Reading side-chain swaps in a minibinder against a diphosphokinase

The target is 2-amino-4-hydroxy-6-hydroxymethyldihydropteridine diphosphokinase from Bacillales: MSVAYLGLGSNIGDRDVMLAQAIKRLNGHPSVRVTDVSPLYETDPVGYEDQPPFLNMACRIETSLAPEALLAATLTIERELGRERTVRWGPRTIDIDLLLYDNTTLNTKDLTVPHPRLMERAFVLVPLLDILDNNERDWLPGPAEGSVDAAGVRRWTSNNWPVEFGHSES

The starting binder has 81 residues: MREVKTFEDAEDLVEFLRENAKDVEYVEFEKNGFGSGRPGIRAYVGKPDIFALAYFESEEEAKEFVEKHKDLWEEIEELLQ

Folding the sequences together gives this model.
Amino acid sequence: MSVAYLGLGSNIGDRDVMLAQAIKRLNGHPSVRVTDVSPLYETDPVGYEDQPPFLNMACRIETSLAPEALLAATLTIERELGRERTVRWGPRTIDIDLLLYDNTTLNTKDLTVPHPRLMERAFVLVPLLDILDNNERDWLPGPAEGSVDAAGVRRWTSNNWPVEFGHSES
Amino acid sequence: MREVKTFEDAEDLVEFLRENAKDVEYVEFEKNGFGSGRPGIRAYVGKPDIFALAYFESEEEAKEFVEKHKDLWEEIEELLQ
């Protein structure tokens, strides 16, 4: 069993509902158990063109999947939840990214772990730090303090959050 | 498990999508998402059941590449109807 941290984002439709559905799909995978979810954060998109604001969060999982198999699982969930048959440049229903996988460094053409933007993006790091286990903070590629400016990352509240993810065993 | 294939040369991704255009379910162009931290193209092709990916060094490069192959995206959009 390995521990991984995933970053999730959504900026179309009922964003919190979509994130909750993604967590339920992750936890429903026979080789994945969601152990913690962060609060939701709203962020303004950075860069070009107007996009709707994102909701971002992070989750902690236990898994028997290798990193590449976990990537395939997250892509499958994204496909299932964002099932519009289209060609699209812009907002997506759901993004799920691998941030950390044990205390491991991977750099393949398919996957970079720790995530290459982890320490540079407040909308990734802020929710991650809410749930990062104290024993696992050494997994970060550098000190979290002062690495990002949290301006523009706002705690977001919803009657749909926190989502129920833990079932019975611990 | 569905296959994930990352094309180091984005032109090879285009060739793959042209050969499989009828089976493409979606194509997404990522500008600033969580993803790999790089601008990119993500596509799912139902036959042969594969996630096909390519990445760029900059948003400008990605935009130029997408425009260069506009005929493909339009063909795929038409097939998706």

The site includes a target helix carrying Ala72, Leu75 and Arg79, a strand running from Val87 to Trp89, and a region around Asp97, His115 and Phe123. The binder's second strand pairs with the target strand through backbone hydrogen bonds. All structures and binding effects here are computed estimates that experiments would have to confirm.

Each trial makes one or more swaps in the current lead, the best binder so far.

Q: Are threonine 6 to tyrosine, glutamate 30 to phenylalanine and phenylalanine 34 to aspartate together beneficial, detrimental or neutral?

A: Strongly detrimental, by prediction. In the starting binder, Thr6 hydrogen-bonds to target Asp110, Glu30 forms a salt bridge with target Arg92, and Phe34 rests against target Phe123. The swaps change the chemistry of all three contacts, but the variant has no reliable placement and no single swap can be blamed.

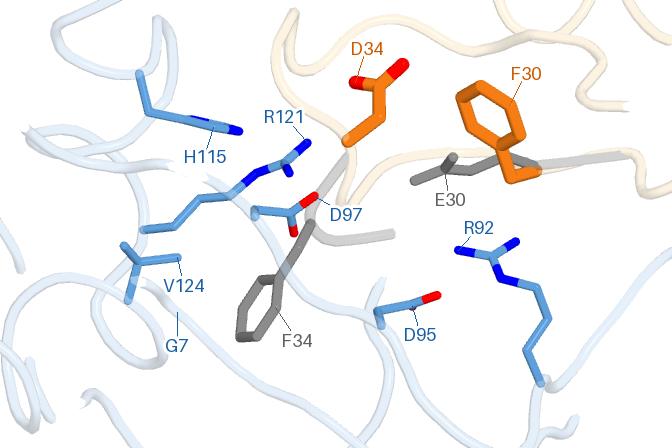
Phenylalanine 34 to aspartate and glutamate 30 to phenylalanine are overlaid on the earlier pose, with old side chains gray, new ones orange, and target residues including Arg92 and Asp97 blue. These views use one predicted model apiece and draw its polar contacts as dashes; the text follows the consensus of the predictions, so the two can differ.

Q: Do threonine 6 to lysine, glutamate 59 to tyrosine and lysine 63 to phenylalanine make a stronger binder or a weaker one?

A: A weaker one is predicted, with an uncertain pose. Binder positions 59 and 63, in the second helix, have no steady target contact beforehand. Lysine at 6 may lose the hydrogen bond and repel nearby target Lys109, though this trial does not isolate it.

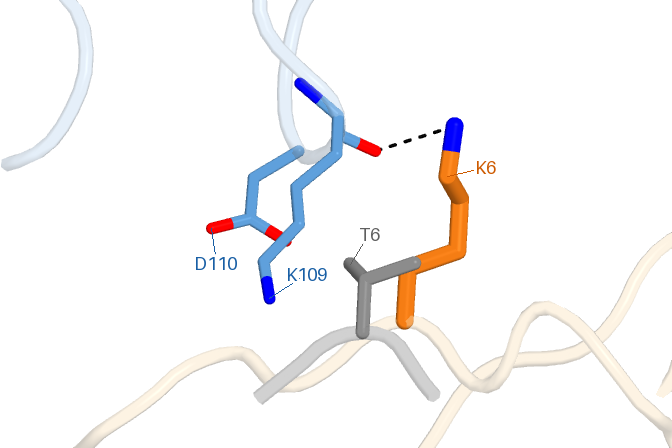
Threonine 6 to lysine is shown beside target Lys109 and Asp110.

Q: Does phenylalanine 51 to glutamate favour binding or disfavour it?

A: It disfavours predicted binding. On the binder's fourth strand, Phe51 lies against target Leu75, Thr76 and Arg79. The variant cannot be placed with confidence, but a carboxylate is probably a poor substitute for a ring covering this partly nonpolar surface.

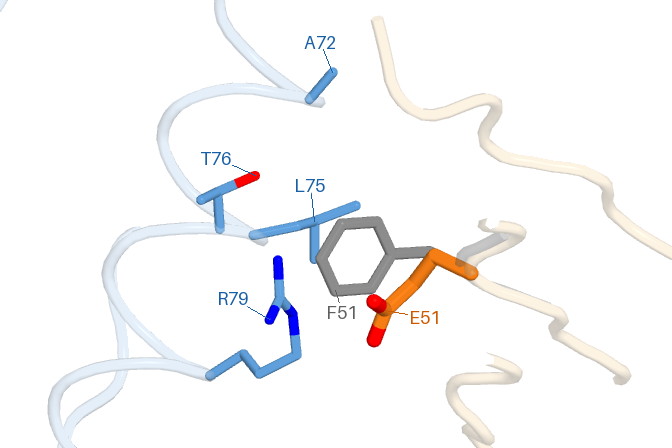
Phenylalanine 51 to glutamate is shown with target Leu75, Thr76 and Arg79.

Q: Would threonine 6 to lysine, glycine 35 to tyrosine and tryptophan 73 to phenylalanine make the design bind any differently?

A: Yes, more weakly in the model. The backbone of binder Gly35 hydrogen-bonds to target His115, binder Trp73 grazes target Val87, and the Thr6 hydroxyl is again removed from the binder. Without a dependable pose, the contacts cannot tell us which change matters.

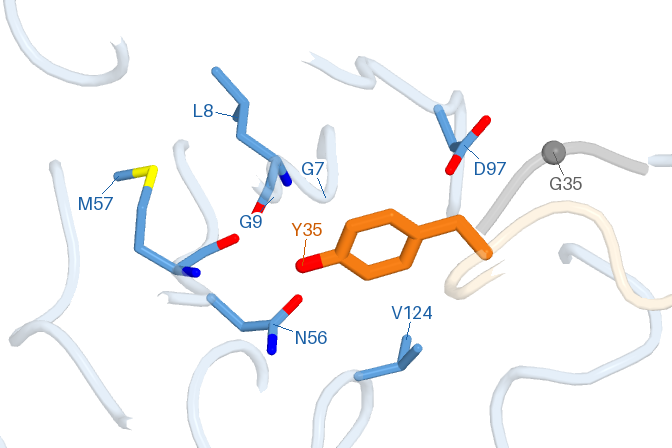
Glycine 35 to tyrosine is overlaid on the earlier pose near target Leu8, Asn56 and Asp97.

Q: True or false: phenylalanine 29 to methionine changes binding very little.

A: True, as computed. Binder Met29 keeps the backbone pairing with target Arg88 and the packing against Trp89, but loses Val87. Binder Val27 and Trp73 now reach target Trp89 while binder Lys31 leaves it, so repacking may compensate. The starting design remains the current lead.

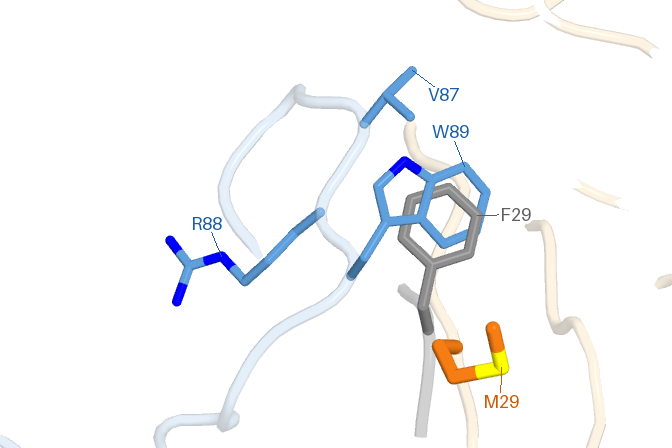
Phenylalanine 29 to methionine is shown along target Val87, Arg88 and Trp89.

Q: How does tyrosine 26 to tryptophan alter recognition of the target?

A: Predicted recognition worsens. Binder Tyr26 sits on the pairing strand and leans on target Arg79. The larger ring may fit poorly there, although the variant's pose is too uncertain to show this.

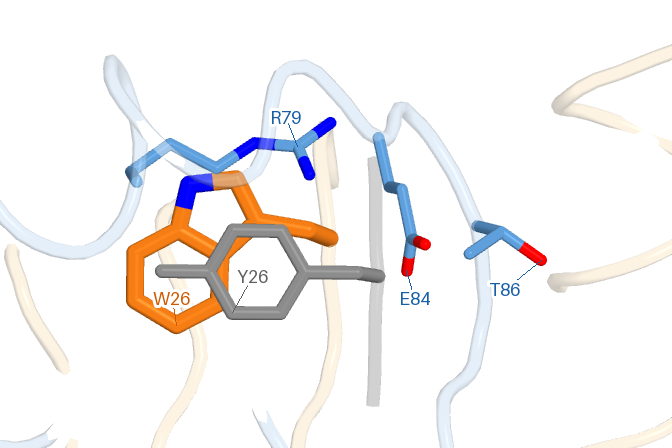
Tyrosine 26 to tryptophan is shown near target Arg79, Glu84 and Thr86.

Q: Which label fits arginine 2 to proline: beneficial, detrimental or neutral?

A: Beneficial, according to the prediction. Binder Arg2 puts a positive charge near target Arg79, whereas Pro2 is uncharged and only brushes target Ala72 and Thr76. Relief of repulsion is a likelier reason than new packing. The swap joins the current lead.

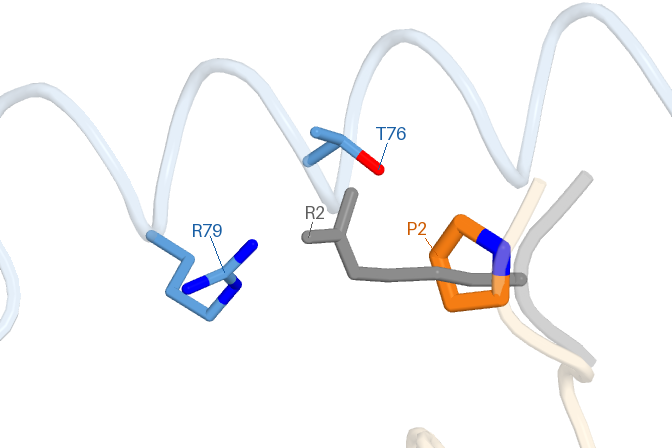
Arginine 2 to proline is shown with target Thr76 and Arg79.

Q: Is the valine 4 to alanine variant a stronger binder than the current lead, or a weaker one?

A: A weaker one, as modelled. Val4, on the binder's first strand, nestles against target Ala72 and Leu75. Alanine meets target Leu71 instead, and binder Met1 loses its contact with Ala72. A lone methyl group seems too small for this patch.

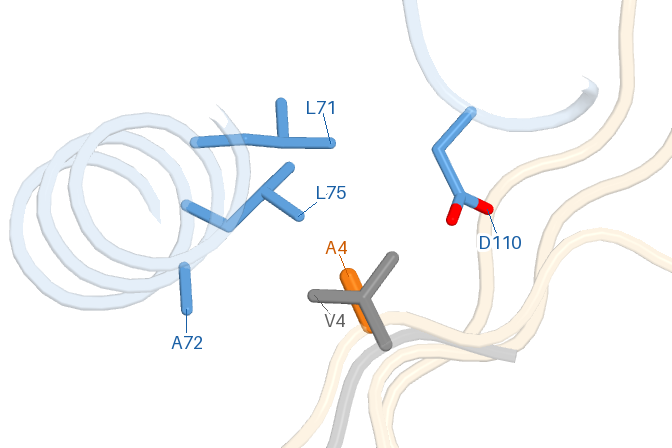
Valine 4 to alanine is shown against target Leu71, Ala72 and Leu75.

Q: Is binding favoured or disfavoured by glutamate 30 to tyrosine?

A: Neither, the prediction suggests. In the current lead, binder Glu30 no longer holds a steady salt bridge to target Arg92, and tyrosine only skims target Trp89. Little appears lost or gained, and the swap is not kept.

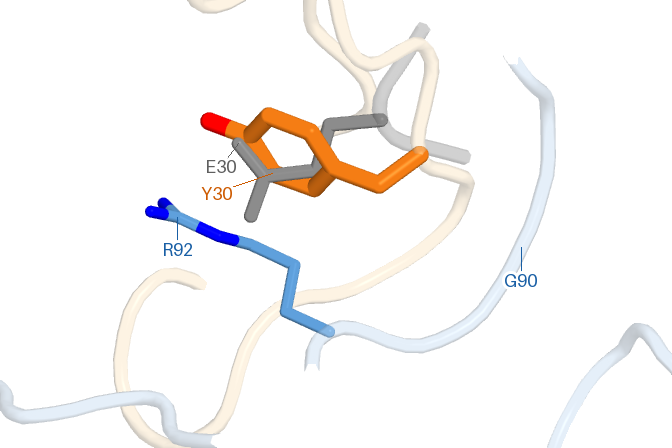
Glutamate 30 to tyrosine is shown near target Gly90 and Arg92.

Q: Would glycine 35 to leucine, tyrosine 44 to aspartate and lysine 63 to arginine change how the design binds?

A: Yes, it is expected to bind more strongly. Binder Leu35 keeps its loop's backbone bond to target His115 and adds packing against Phe123. Binder Asp44 still touches target Arg79, now with a complementary charge, while binder Arg63 meets target Trp89 more lightly than lysine does.

Elsewhere, binder Tyr26 shifts from target Arg79 to Thr86 and Arg88. Added nonpolar contact and better charge matching may both help, but their shares cannot be separated. All three swaps carry forward.

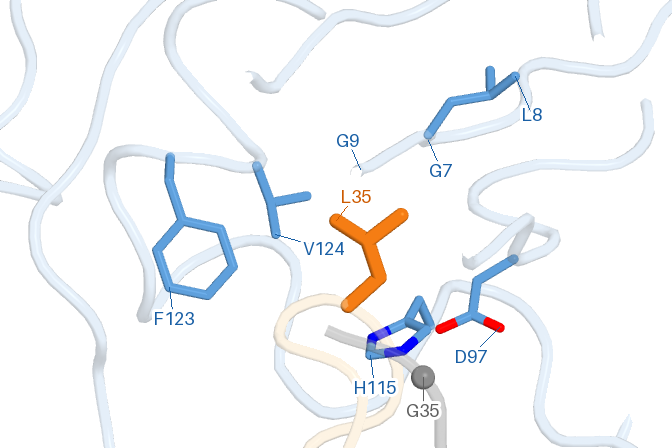
Glycine 35 to leucine is shown among target Leu8, Asp97, His115 and Phe123.

Q: True or false: aspartate 49 to glycine makes little difference to binding.

A: False; predicted binding deteriorates sharply. Asp49, in a binder loop, forms a salt bridge with target Arg79 that glycine cannot make. Binder Asp44 picks up a bridge to that arginine, apparently without making up the loss. Glycine may also loosen the loop.

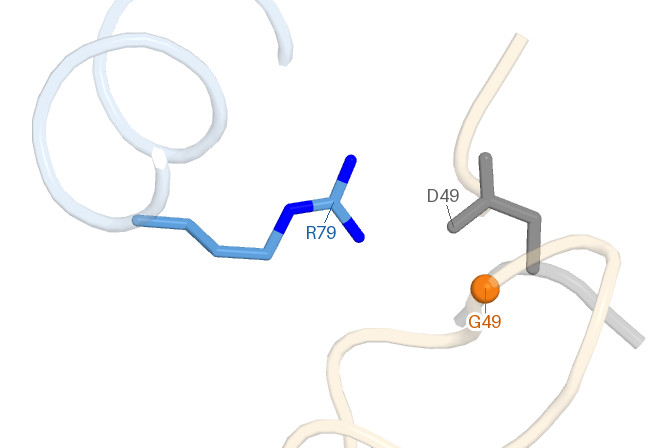
Aspartate 49 to glycine is shown beside target Arg79.

Q: How do glutamate 8 to glutamine, glutamate 25 to methionine and valine 66 to leucine affect recognition?

A: It worsens greatly in the model. Binder residue 8 eases away from target Lys109, residue 25 stays in marginal contact with target Arg85, and residue 66 still meets target Trp89. Binder Tyr26 also loses target Thr86 and Arg88. Removing two negative charges near basic residues is a plausible cause, though neither is tested alone.

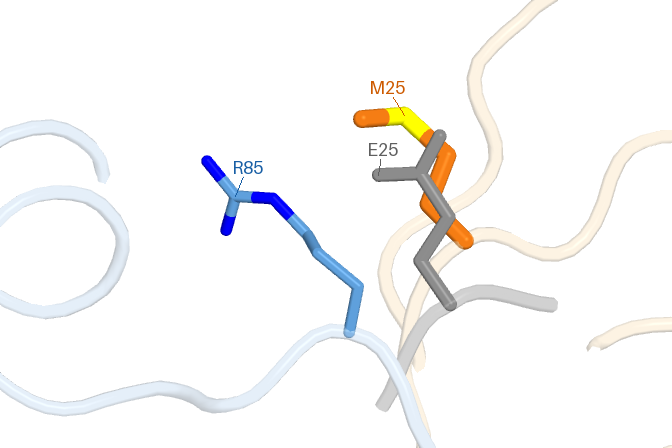
Glutamate 25 to methionine is shown beside target Arg85.

Q: Is alanine 62 to leucine beneficial, detrimental or neutral?

A: The computed effect is beneficial. Ala62, on the binder's second helix, has no steady target contact, but leucine reaches target Trp89. Covering more of that broad ring probably explains the gain. Binder Lys31 also gains target Tyr48, while binder Tyr26 loses target Arg88. Leu62 enters the current lead.

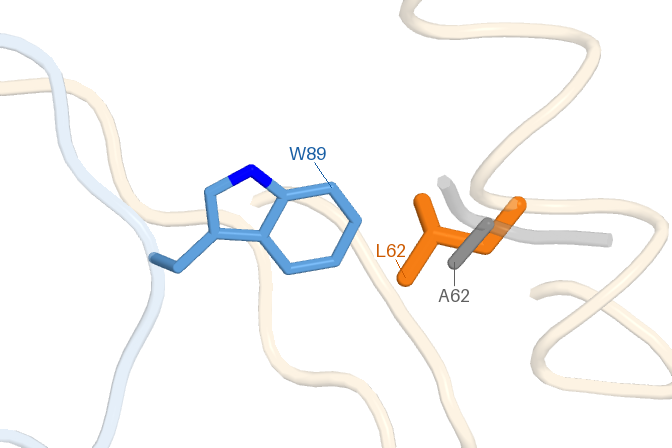
Alanine 62 to leucine is shown with target Trp89.

Q: Does serine 36 to threonine give a stronger binder or a weaker one?

A: Neither; predicted binding is about equal. The backbone of binder Ser36 bonds to target Asp97, whereas threonine only grazes target Asp110, His115 and Pro116. Neighbouring loop hydrogen bonds disappear too, perhaps offset by new packing from binder Tyr26 and Arg42. Serine stays.

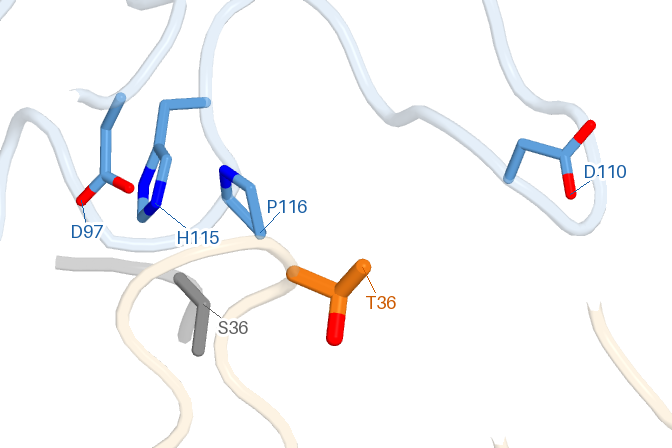
Serine 36 to threonine is shown near target Asp97, Asp110, His115 and Pro116.

Q: Do glutamate 28 to tryptophan, glutamate 30 to leucine and asparagine 32 to methionine favour binding or disfavour it?

A: They heavily disfavour it, by prediction. In the current lead, binder Glu28 forms a salt bridge with target Arg92, while binder Glu30 and Asn32 hydrogen-bond to target Tyr48 and the Val46 backbone respectively. These links all vanish. Binder Trp28 and Leu30 lie against target Arg92, and the tryptophan bonds to the target's Gly90 backbone, but this seems a poor trade. The loss belongs to the group of swaps.

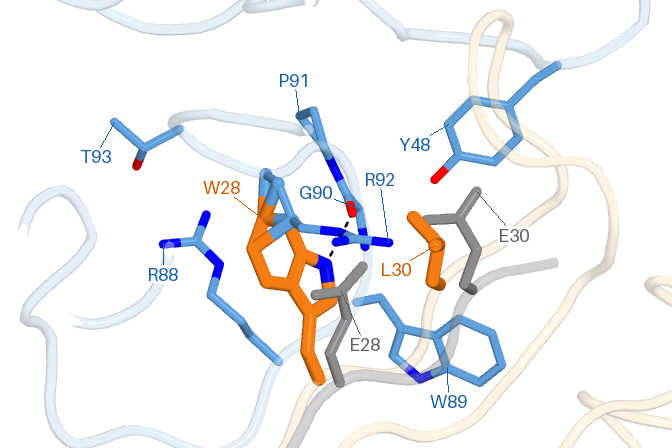
Glutamate 28 to tryptophan and glutamate 30 to leucine are shown with target Tyr48, Gly90, Pro91 and Arg92.

Q: Would leucine 62 to isoleucine leave the design binding any differently?

A: No, essentially no differently, as computed. Both side chains rest on target Trp89, suggesting that nonpolar reach matters more here than the position of the branch. Leucine stays.

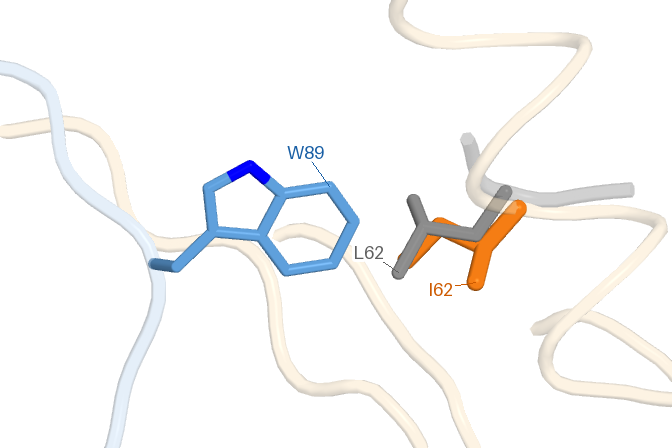
Leucine 62 to isoleucine is shown against target Trp89.

The best design overall carries arginine 2 to proline, glycine 35 to leucine, tyrosine 44 to aspartate, alanine 62 to leucine and lysine 63 to arginine. It has a confidently modelled interface and is predicted to bind far better than the start: MPEVKTFEDAEDLVEFLRENAKDVEYVEFEKNGFLSGRPGIRADVGKPDIFALAYFESEEELREFVEKHKDLWEEIEELLQ

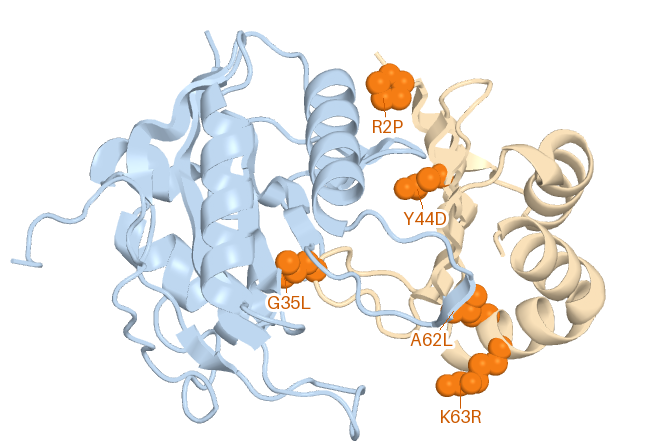
The whole complex shows the target in pale blue and the binder in pale orange, with side chains that differ from the start as orange spheres.

Against this target, the predictions favour a binder strand whose residues 27 and 29 pair with the target backbone from Thr86 to Gly90. Around target Trp89 they favour nonpolar cover, with phenylalanine or methionine at binder position 29 and leucine or isoleucine at 62. The target helix suits binder Val4 and Phe51, and its Arg79 suits an aspartate at binder position 49 and an uncharged residue at 2.

Evidence from grouped swaps is less direct. It supports binder Phe34 and Leu35 against target Phe123, binder Thr6 beside target Asp110, and acidic binder residues at 8, 25, 28 and 44 near the target's lysine and arginines. The predictions argue against positive charge near target Arg79, shrinking binder Val4, putting glutamate at binder position 51 or tryptophan at 26, and trading several polar contacts at once for nonpolar bulk.